Shaping a nanobody interface against Rpo8

The target is DNA-directed RNA polymerase subunit Rpo8 from Metallosphaera. Its site mixes nonpolar side chains, a strand with backbone groups available for hydrogen bonding, and loops that carry charges. A binder has to displace water from this surface without stranding polar groups or crowding atoms together.

Target sequence: MLSSYSFSEMCKIDSIKKGELRDLLIVAVRCQDTEFNLDMISSLNMFKDGENVNVILSKERPDFTEKDFCAHGYVVTQKKKGDGTFVTIISFFGPLLRISSKDDFLKRAGLNVMDHVYFCVRKSE

Starting nanobody (VHH): QLQLVESGGGLVQAGGSMRLSCAASKNIALIEMGWHRQAPGKQRELVAKIIGGSTDYADSVKGRFTISRDNTKNTVYLQMNSLKVEDTAVYYCAAGAFFLLRTYWGQGTQVTVSS

A model of the two together, with the target as the first chain:
Amino acid sequence: MLSSYSFSEMCKIDSIKKGELRDLLIVAVRCQDTEFNLDMISSLNMFKDGENVNVILSKERPDFTEKDFCAHGYVVTQKKKGDGTFVTIISFFGPLLRISSKDDFLKRAGLNVMDHVYFCVRKSE
Amino acid sequence: QLQLVESGGGLVQAGGSMRLSCAASKNIALIEMGWHRQAPGKQRELVAKIIGGSTDYADSVKGRFTISRDNTKNTVYLQMNSLKVEDTAVYYCAAGAFFLLRTYWGQGTQVTVSS
């Protein structure tokens, strides 16, 4: 009831760079202790470096406006690297979202592999 | 932000033809593009969609309407032939992808088919 989201934080767009494939960008979003790297079709990008944004993950379809980028996908995997960092992969049926954290992100978010999720990046204004 | 502008609507006699255009402000090569229409008092309905070389049409327009795109002009077209009075509607250009929750819409262009 107090939180209907698996994750919700105010974060900052850290960088927007060309990805490996033509017409794709990587949007890096820095949150408190979590980093999101989002594959973005360049023509759909609505963000710029340094912007403050609200990052949301939800099992249920969230409300959204034209100020929001929202996508539906599923949790592919989570791996713990040798340095103790966790990397969680969400797929949007092609484009990927990579989540880096020092803790078990799936446990913190209450998510499991193969869960369907909604991911939003919301402009504050 | 991606913007869509429709043009080409107007008044046409039943049995006639009309071509609608939708100009996109950004590259649409990886984008699913479509046309929807809304007749007075009706819900908005899909007419046609195109992604890459793949097209799909509502049953009510198959064989009469053709969607196409010109990626060099970032423009999508709807060729409408053998028009019927029931094709009267506001036609909207739409852009999206199946994984996106948001659809980008144009402002619409009126098509009126008179008997």

None of these binders has been made or assayed, and all structures and binding effects are computed. Numbering runs sequentially along each chain and follows no antibody scheme. Every substitution is in the binder, and each variant is compared with the parent, the best design up to that point.

1. Problem: In the binder's CDR3 loop, Leu100 rests against target Leu44 and Phe69. What is the predicted binding verdict on methionine in place of Leu100? Solution: Indifferent, with no real change predicted, so the parent stays. Methionine reaches the same target residues, which suggests that a flexible nonpolar chain of similar size can cover this patch as well as leucine.

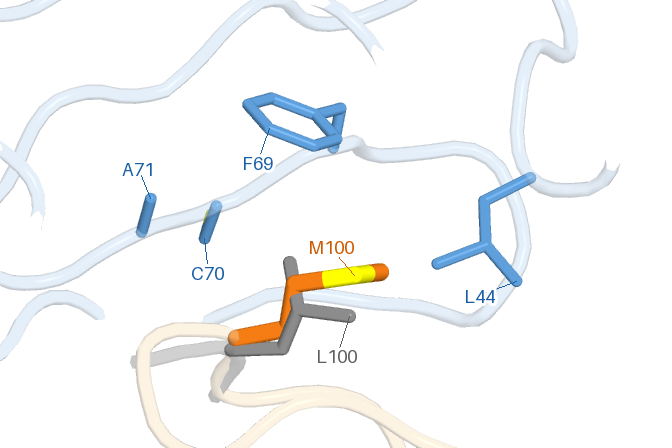
Methionine in place of Leu100, with the old side chain gray, the new one orange, and target residues including Leu44 and Phe69 blue. These views use one predicted model apiece and draw its polar contacts as dashes; the text follows the consensus of the predictions, so the two can differ.

2. Problem: Leu101 in CDR3 sits among target Arg61, Phe64, Cys70, Ala71, His72 and Tyr118, and its backbone hydrogen-bonds to that of Cys70. Is alanine in place of Leu101 expected to improve or worsen binding? Solution: It greatly worsens predicted binding, and leucine stays. The variant cannot be placed reliably on the target, so its contacts are unknown. Alanine's methyl group probably leaves most of this pocket empty.

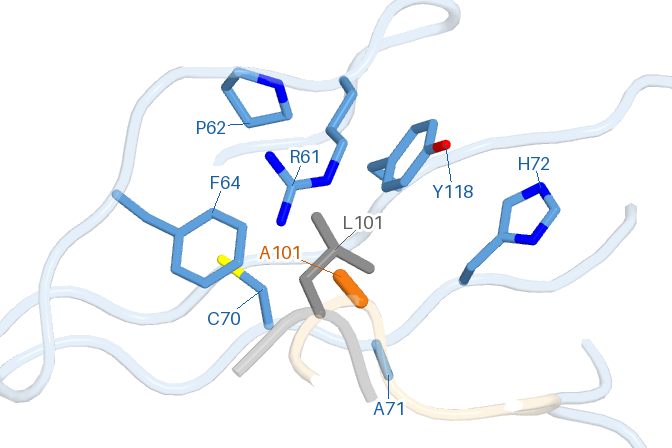
Alanine in place of Leu101, near target Arg61, Phe64, Cys70 and Tyr118.

3. Problem: Tyr104 in CDR3 leans on Leu44, in a target helix. Suppose lysine stands in place of Tyr104. Is the nanobody predicted to become a poorer binder? Solution: Yes, the prediction is a poorer one, and tyrosine is retained. No dependable bound arrangement emerges. A broad aromatic ring plausibly shields the target leucine better than a narrow, mobile chain ending in a charge.

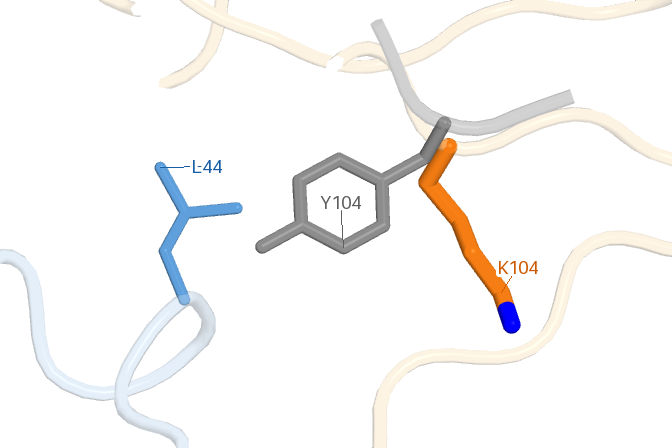
Lysine in place of Tyr104, beside target Leu44.

4. Problem: Binder Leu101 occupies the pocket that includes target Phe64 and Tyr118. With glycine in place of Leu101, is the variant better described as a stronger or a weaker predicted binder than the parent? Solution: A far weaker one by prediction, so it is set aside. Its position on the target is uncertain. Glycine removes the side chain and loosens the backbone, which may also make the hydrogen bond to target Cys70 harder to hold.

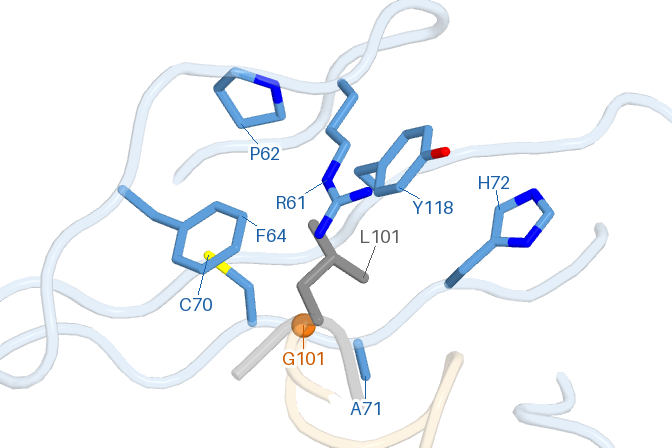
Glycine in place of Leu101, with target Phe64, Cys70, His72 and Tyr118.

5. Problem: The branched side chain of binder Leu101 touches both the target strand, from Cys70 to His72, and the loop bearing Arg61 and Phe64. What is the computed verdict on methionine in place of Leu101? Solution: Unfavorable, with weaker binding predicted, and the parent stands. Methionine keeps the backbone bond and most pocket contacts but loses target His72. Nonpolar character alone seems insufficient here, and an unbranched chain may fit less closely.

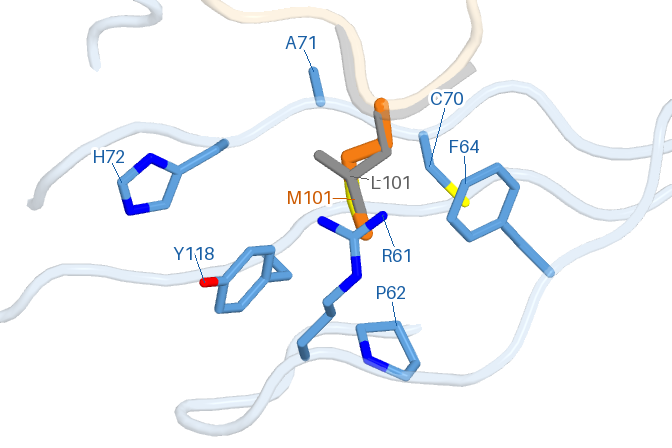
Methionine in place of Leu101, among target Arg61, Phe64, His72 and Tyr118.

6. Problem: In the binder's CDR1 loop, Leu30 touches target Asp23 and Ile41. Can you tell whether valine in place of Leu30 improves or worsens predicted binding? Solution: Neither; it looks neutral in the prediction, and leucine remains. The shorter valine still meets Asp23 but no longer reaches Ile41, so that particular contact appears to contribute little.

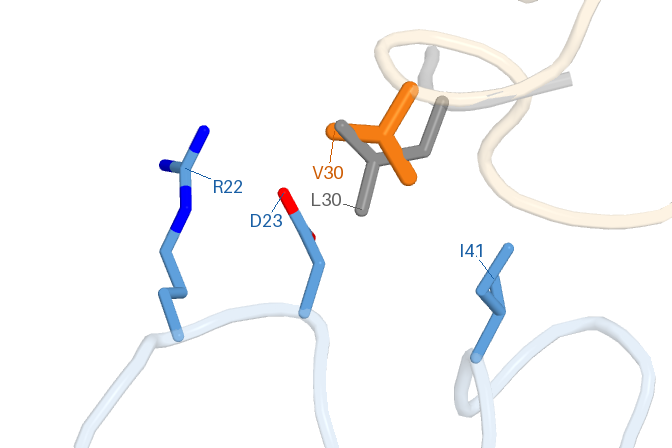
Valine in place of Leu30, near target Arg22, Asp23 and Ile41.

7. Problem: Suppose the binder carries glutamate in place of Leu100, which lies against target Leu44 and Phe69. Is it expected to become a poorer binder? Solution: Yes, a much poorer one is predicted, and the substitution is dropped. The modelled complex is too uncertain to read contacts from. A carboxylate here would probably give up water without gaining a polar partner, a cost that leucine and methionine both avoid.

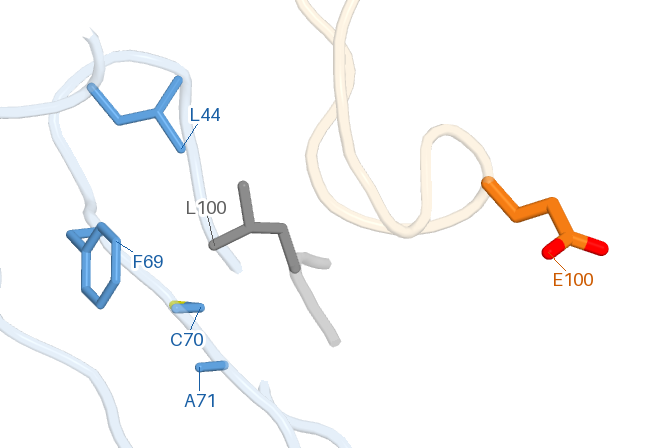
Glutamate in place of Leu100, laid onto the parent's pose beside target Leu44 and Phe69.

8. Problem: Ile31 in CDR1 nestles against target Ile41 and Leu44. Which better describes the variant with serine in place of Ile31, a stronger predicted binder than the parent or a weaker one? Solution: A much weaker one, as computed, so the parent is unchanged. No trustworthy placement is found. Small, polar serine likely cannot cover the nonpolar surface between the target's strand and helix.

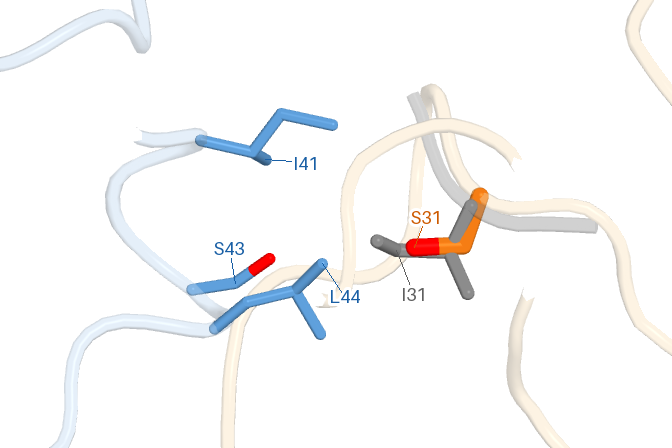
Serine in place of Ile31, laid onto the parent's pose near target Ile41, Ser43 and Leu44.

9. Problem: Asn27 in CDR1 uses its backbone to hydrogen-bond with target Ser43. What is the predicted verdict on serine in place of Asn27? Solution: Favorable, with stronger binding predicted, and this variant becomes the parent. Serine makes the same backbone bond, so the contacts do not explain the gain. The smaller side chain may suit the loop's conformation better.

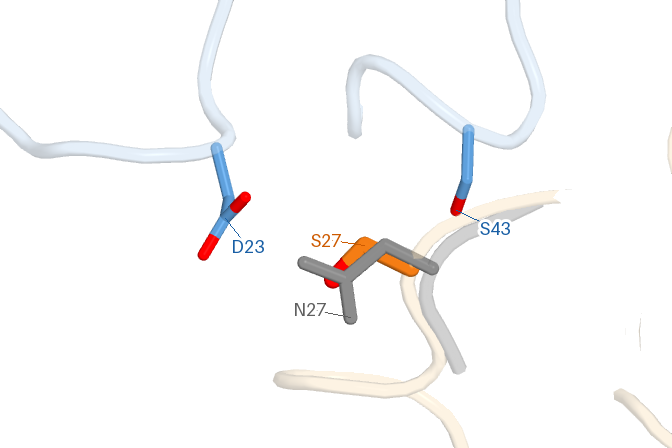
Serine in place of Asn27, with target Asp23 and Ser43.

10. Problem: Binder Leu101 has aromatic neighbors in target Phe64, His72 and Tyr118. Does tryptophan in place of Leu101 improve or worsen modelled binding? Solution: It worsens modelled binding sharply, and leucine is kept. How this variant would sit on the target is unresolved. Although aromatic rings often pack well together, the rigid indole is probably too large for the space.

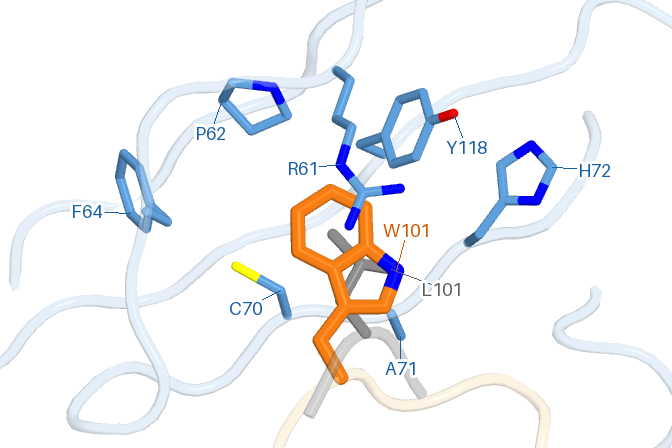
Tryptophan in place of Leu101, among target Phe64, His72 and Tyr118.

11. Problem: In the current parent, binder Ile31 contacts only Leu44 of the target. Suppose leucine is present in place of Ile31. Is a poorer binder predicted? Solution: No, a better one is predicted, and Leu31 joins Ser27 in the parent. Leucine touches target Ile41 as well as Leu44. Moving the branch one carbon farther from the backbone apparently lets the same nonpolar volume span the patch more fully.

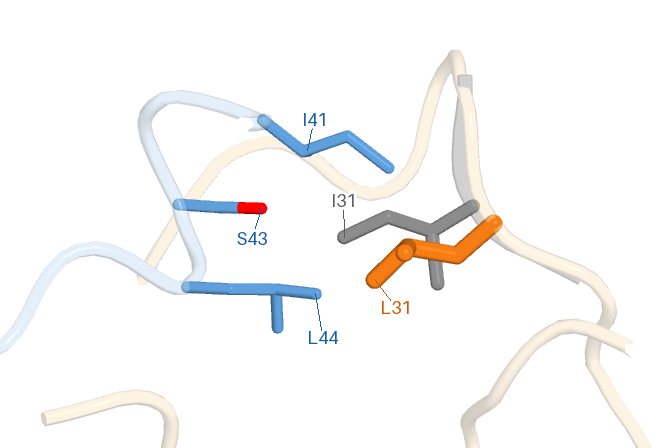
Leucine in place of Ile31, beside target Ile41, Ser43 and Leu44.

12. Problem: Arg102 in CDR3 lies along target Glu66 and hydrogen-bonds to its backbone. Does asparagine in place of Arg102 make a stronger or a weaker predicted binder than the parent? Solution: Neither; it is predicted to bind about equally, and arginine stays. Asparagine instead touches target Phe64 and bonds to the backbone of target Asp68 and Cys70. One set of polar contacts seems to make up for the other.

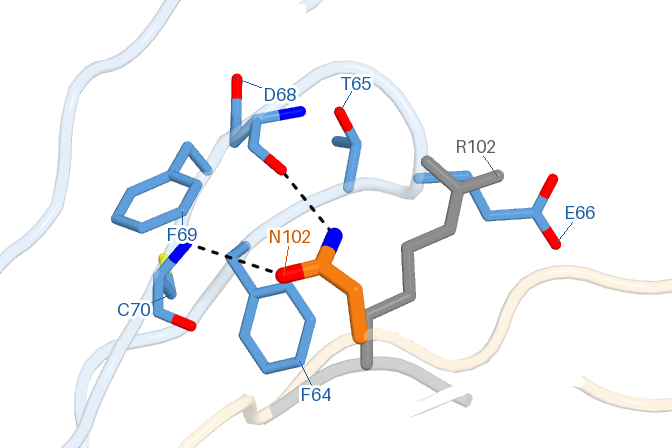
Asparagine in place of Arg102, near target Phe64, Glu66, Asp68 and Cys70.

13. Problem: The residues touching binder Leu101 include positively charged Arg61 and aromatic Phe64 of the target. What is the computed binding verdict on glutamate in place of Leu101? Solution: Strongly unfavorable, with far weaker binding predicted, so the parent holds. Glutamate forms a salt bridge with Arg61 and keeps the backbone bond to target Cys70, but loses target Ala71 and His72. The ion pair probably cannot repay the lost packing and the cost of burying a charge.

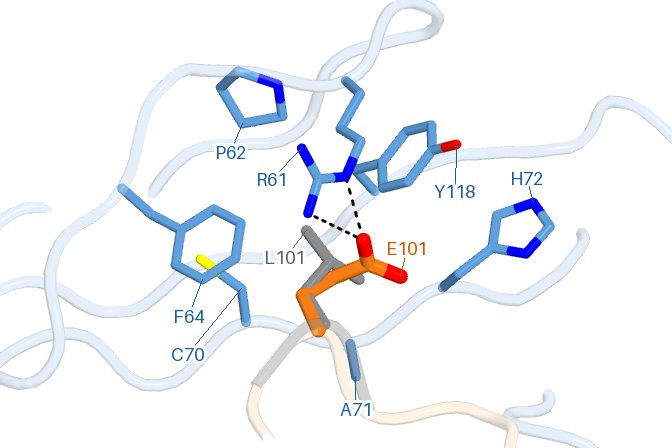
Glutamate in place of Leu101, with target Arg61, Cys70, Ala71 and His72.

14. Problem: Binder Leu101 reaches across its pocket from target Arg61 to Ala71 and His72. Can you tell whether isoleucine in place of Leu101 improves or worsens predicted binding? Solution: It worsens predicted binding and is not adopted. The binder's backbone stays bonded to target Cys70 and gains a hydrogen bond to Arg61, yet the Ala71 and His72 contacts disappear. Branching next to the backbone seems to fit this pocket less well, even at equal volume.

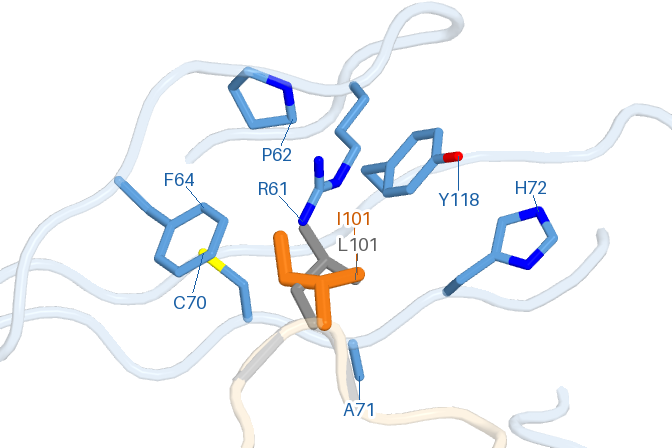
Isoleucine in place of Leu101, near target Arg61, Cys70, Ala71 and His72.

15. Problem: Phe99 in CDR3 presses against target Phe92 and Pro95, while its backbone pairs with that of target His72. Suppose proline stands in place of Phe99. Is the expected result a poorer binder? Solution: Yes, a far poorer one is expected, and phenylalanine remains. The variant has no well-defined bound position. Proline lacks both the aromatic ring and the backbone amide hydrogen, so it may disrupt packing and strand pairing together.

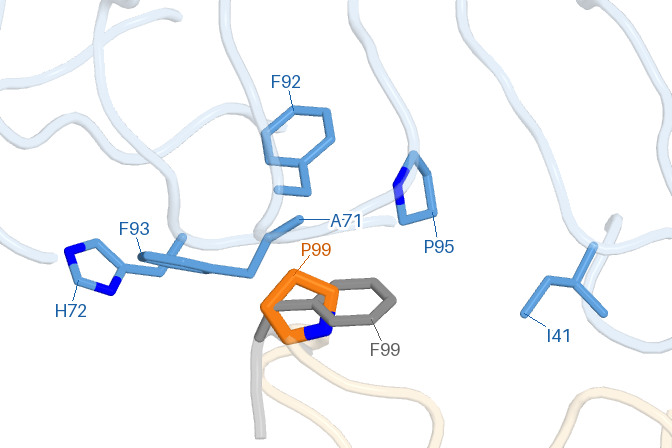
Proline in place of Phe99, with target His72, Phe92 and Pro95.

16. Problem: Now consider isoleucine in place of Phe99, again beside target His72, Phe92 and Pro95. Which fits the prediction, a stronger binder than the parent or a weaker one? Solution: A far weaker one is predicted, so the parent is retained. The backbone bond to His72 and the Phe92 contact survive, while target Phe93 replaces Pro95 as a partner. Since keeping that bond is not enough, the ring's reach and flat face probably matter in their own right.

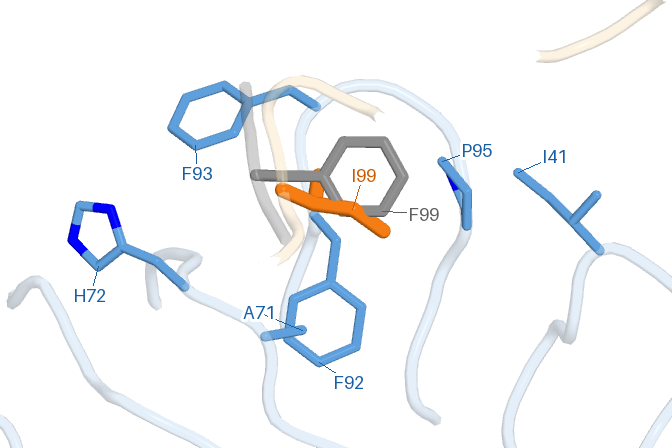
Isoleucine in place of Phe99, near target His72, Phe92, Phe93 and Pro95.

17. Problem: Phe98 in CDR3 rests on Phe93, in a target loop. What is the predicted verdict on arginine in place of Phe98? Solution: Favorable, with stronger predicted binding, and Arg98 is carried forward with Ser27 and Leu31. Arginine still lies against Phe93. Elsewhere, binder Gln1 gains a hydrogen bond to the backbone of target Glu66, and binder Phe99 gains contacts with target Ile41 and Leu44. The benefit may come from this resettling or from attraction between the cation and the aromatic ring.

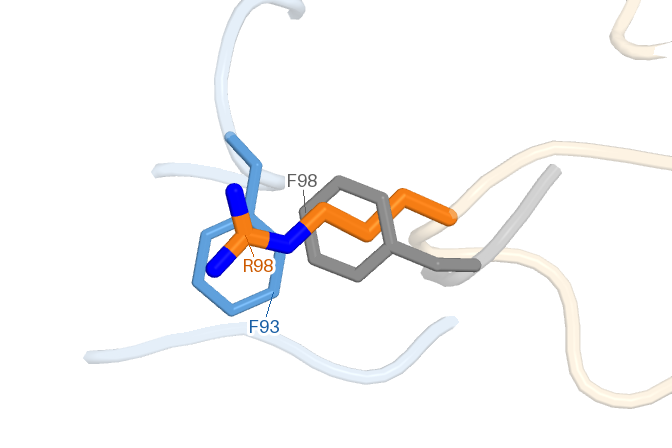
Arginine in place of Phe98, beside target Phe93.

18. Problem: Binder Leu31 spans target Ile41 and Leu44. Is phenylalanine in place of Leu31 computed to improve or worsen binding? Solution: It greatly worsens computed binding, and leucine stays. The ring touches only Leu44. Binder Leu30 also loses target Asp23 and Leu24, and binder Gln1 loses its bond to target Glu66. The extra bulk likely pushes CDR1 outward and shifts the whole nanobody.

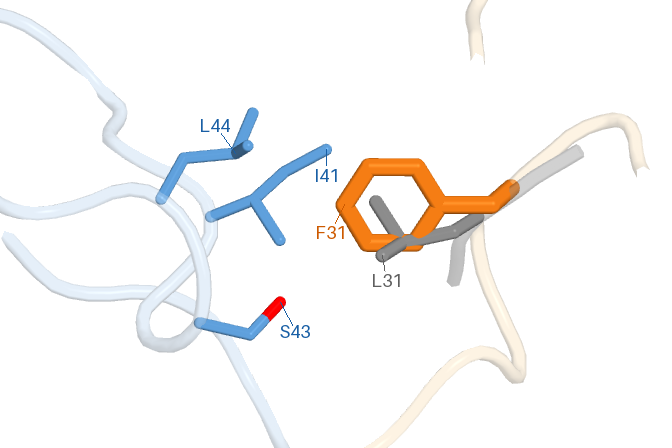
Phenylalanine in place of Leu31, near target Ile41, Ser43 and Leu44.

The best design of the series is variant 17, with serine in place of Asn27, leucine in place of Ile31 and arginine in place of Phe98. It is predicted to bind far better than the starting nanobody, and its interface is modelled with confidence.

Final sequence: QLQLVESGGGLVQAGGSMRLSCAASKSIALLEMGWHRQAPGKQRELVAKIIGGSTDYADSVKGRFTISRDNTKNTVYLQMNSLKVEDTAVYYCAAGARFLLRTYWGQGTQVTVSS

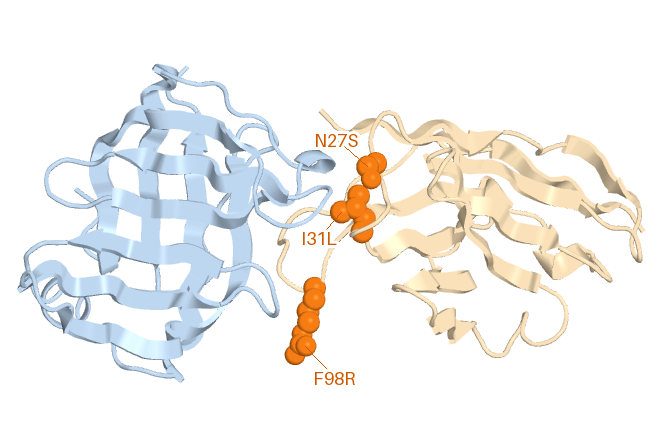
The whole final complex, with the target pale blue, the binder pale orange, and the side chains that differ from the start as orange spheres.

For this target, the predictions favor a CDR3 that pairs its backbone with the target strand at Cys70 and His72 and surrounds those bonds with well-fitted nonpolar side chains. Binder position 101 is best served by leucine, since the smaller, larger, charged and differently shaped alternatives all fare worse. Position 99 favors phenylalanine, which in the final model touches target Ile41, Leu44, Phe69, Ala71, Phe92 and Pro95. Around target Leu44, the preferred binder residues are leucine or methionine at 100, tyrosine over lysine at 104, and leucine at 31.

Elsewhere on the binder, the predictions favor serine at 27 and arginine at 98, and they tolerate valine at 30 and asparagine at 102. They argue against a negative charge at 100 or 101, even where a salt bridge is available, against proline or isoleucine at 99, and against either a small polar group or a bulky ring at 31.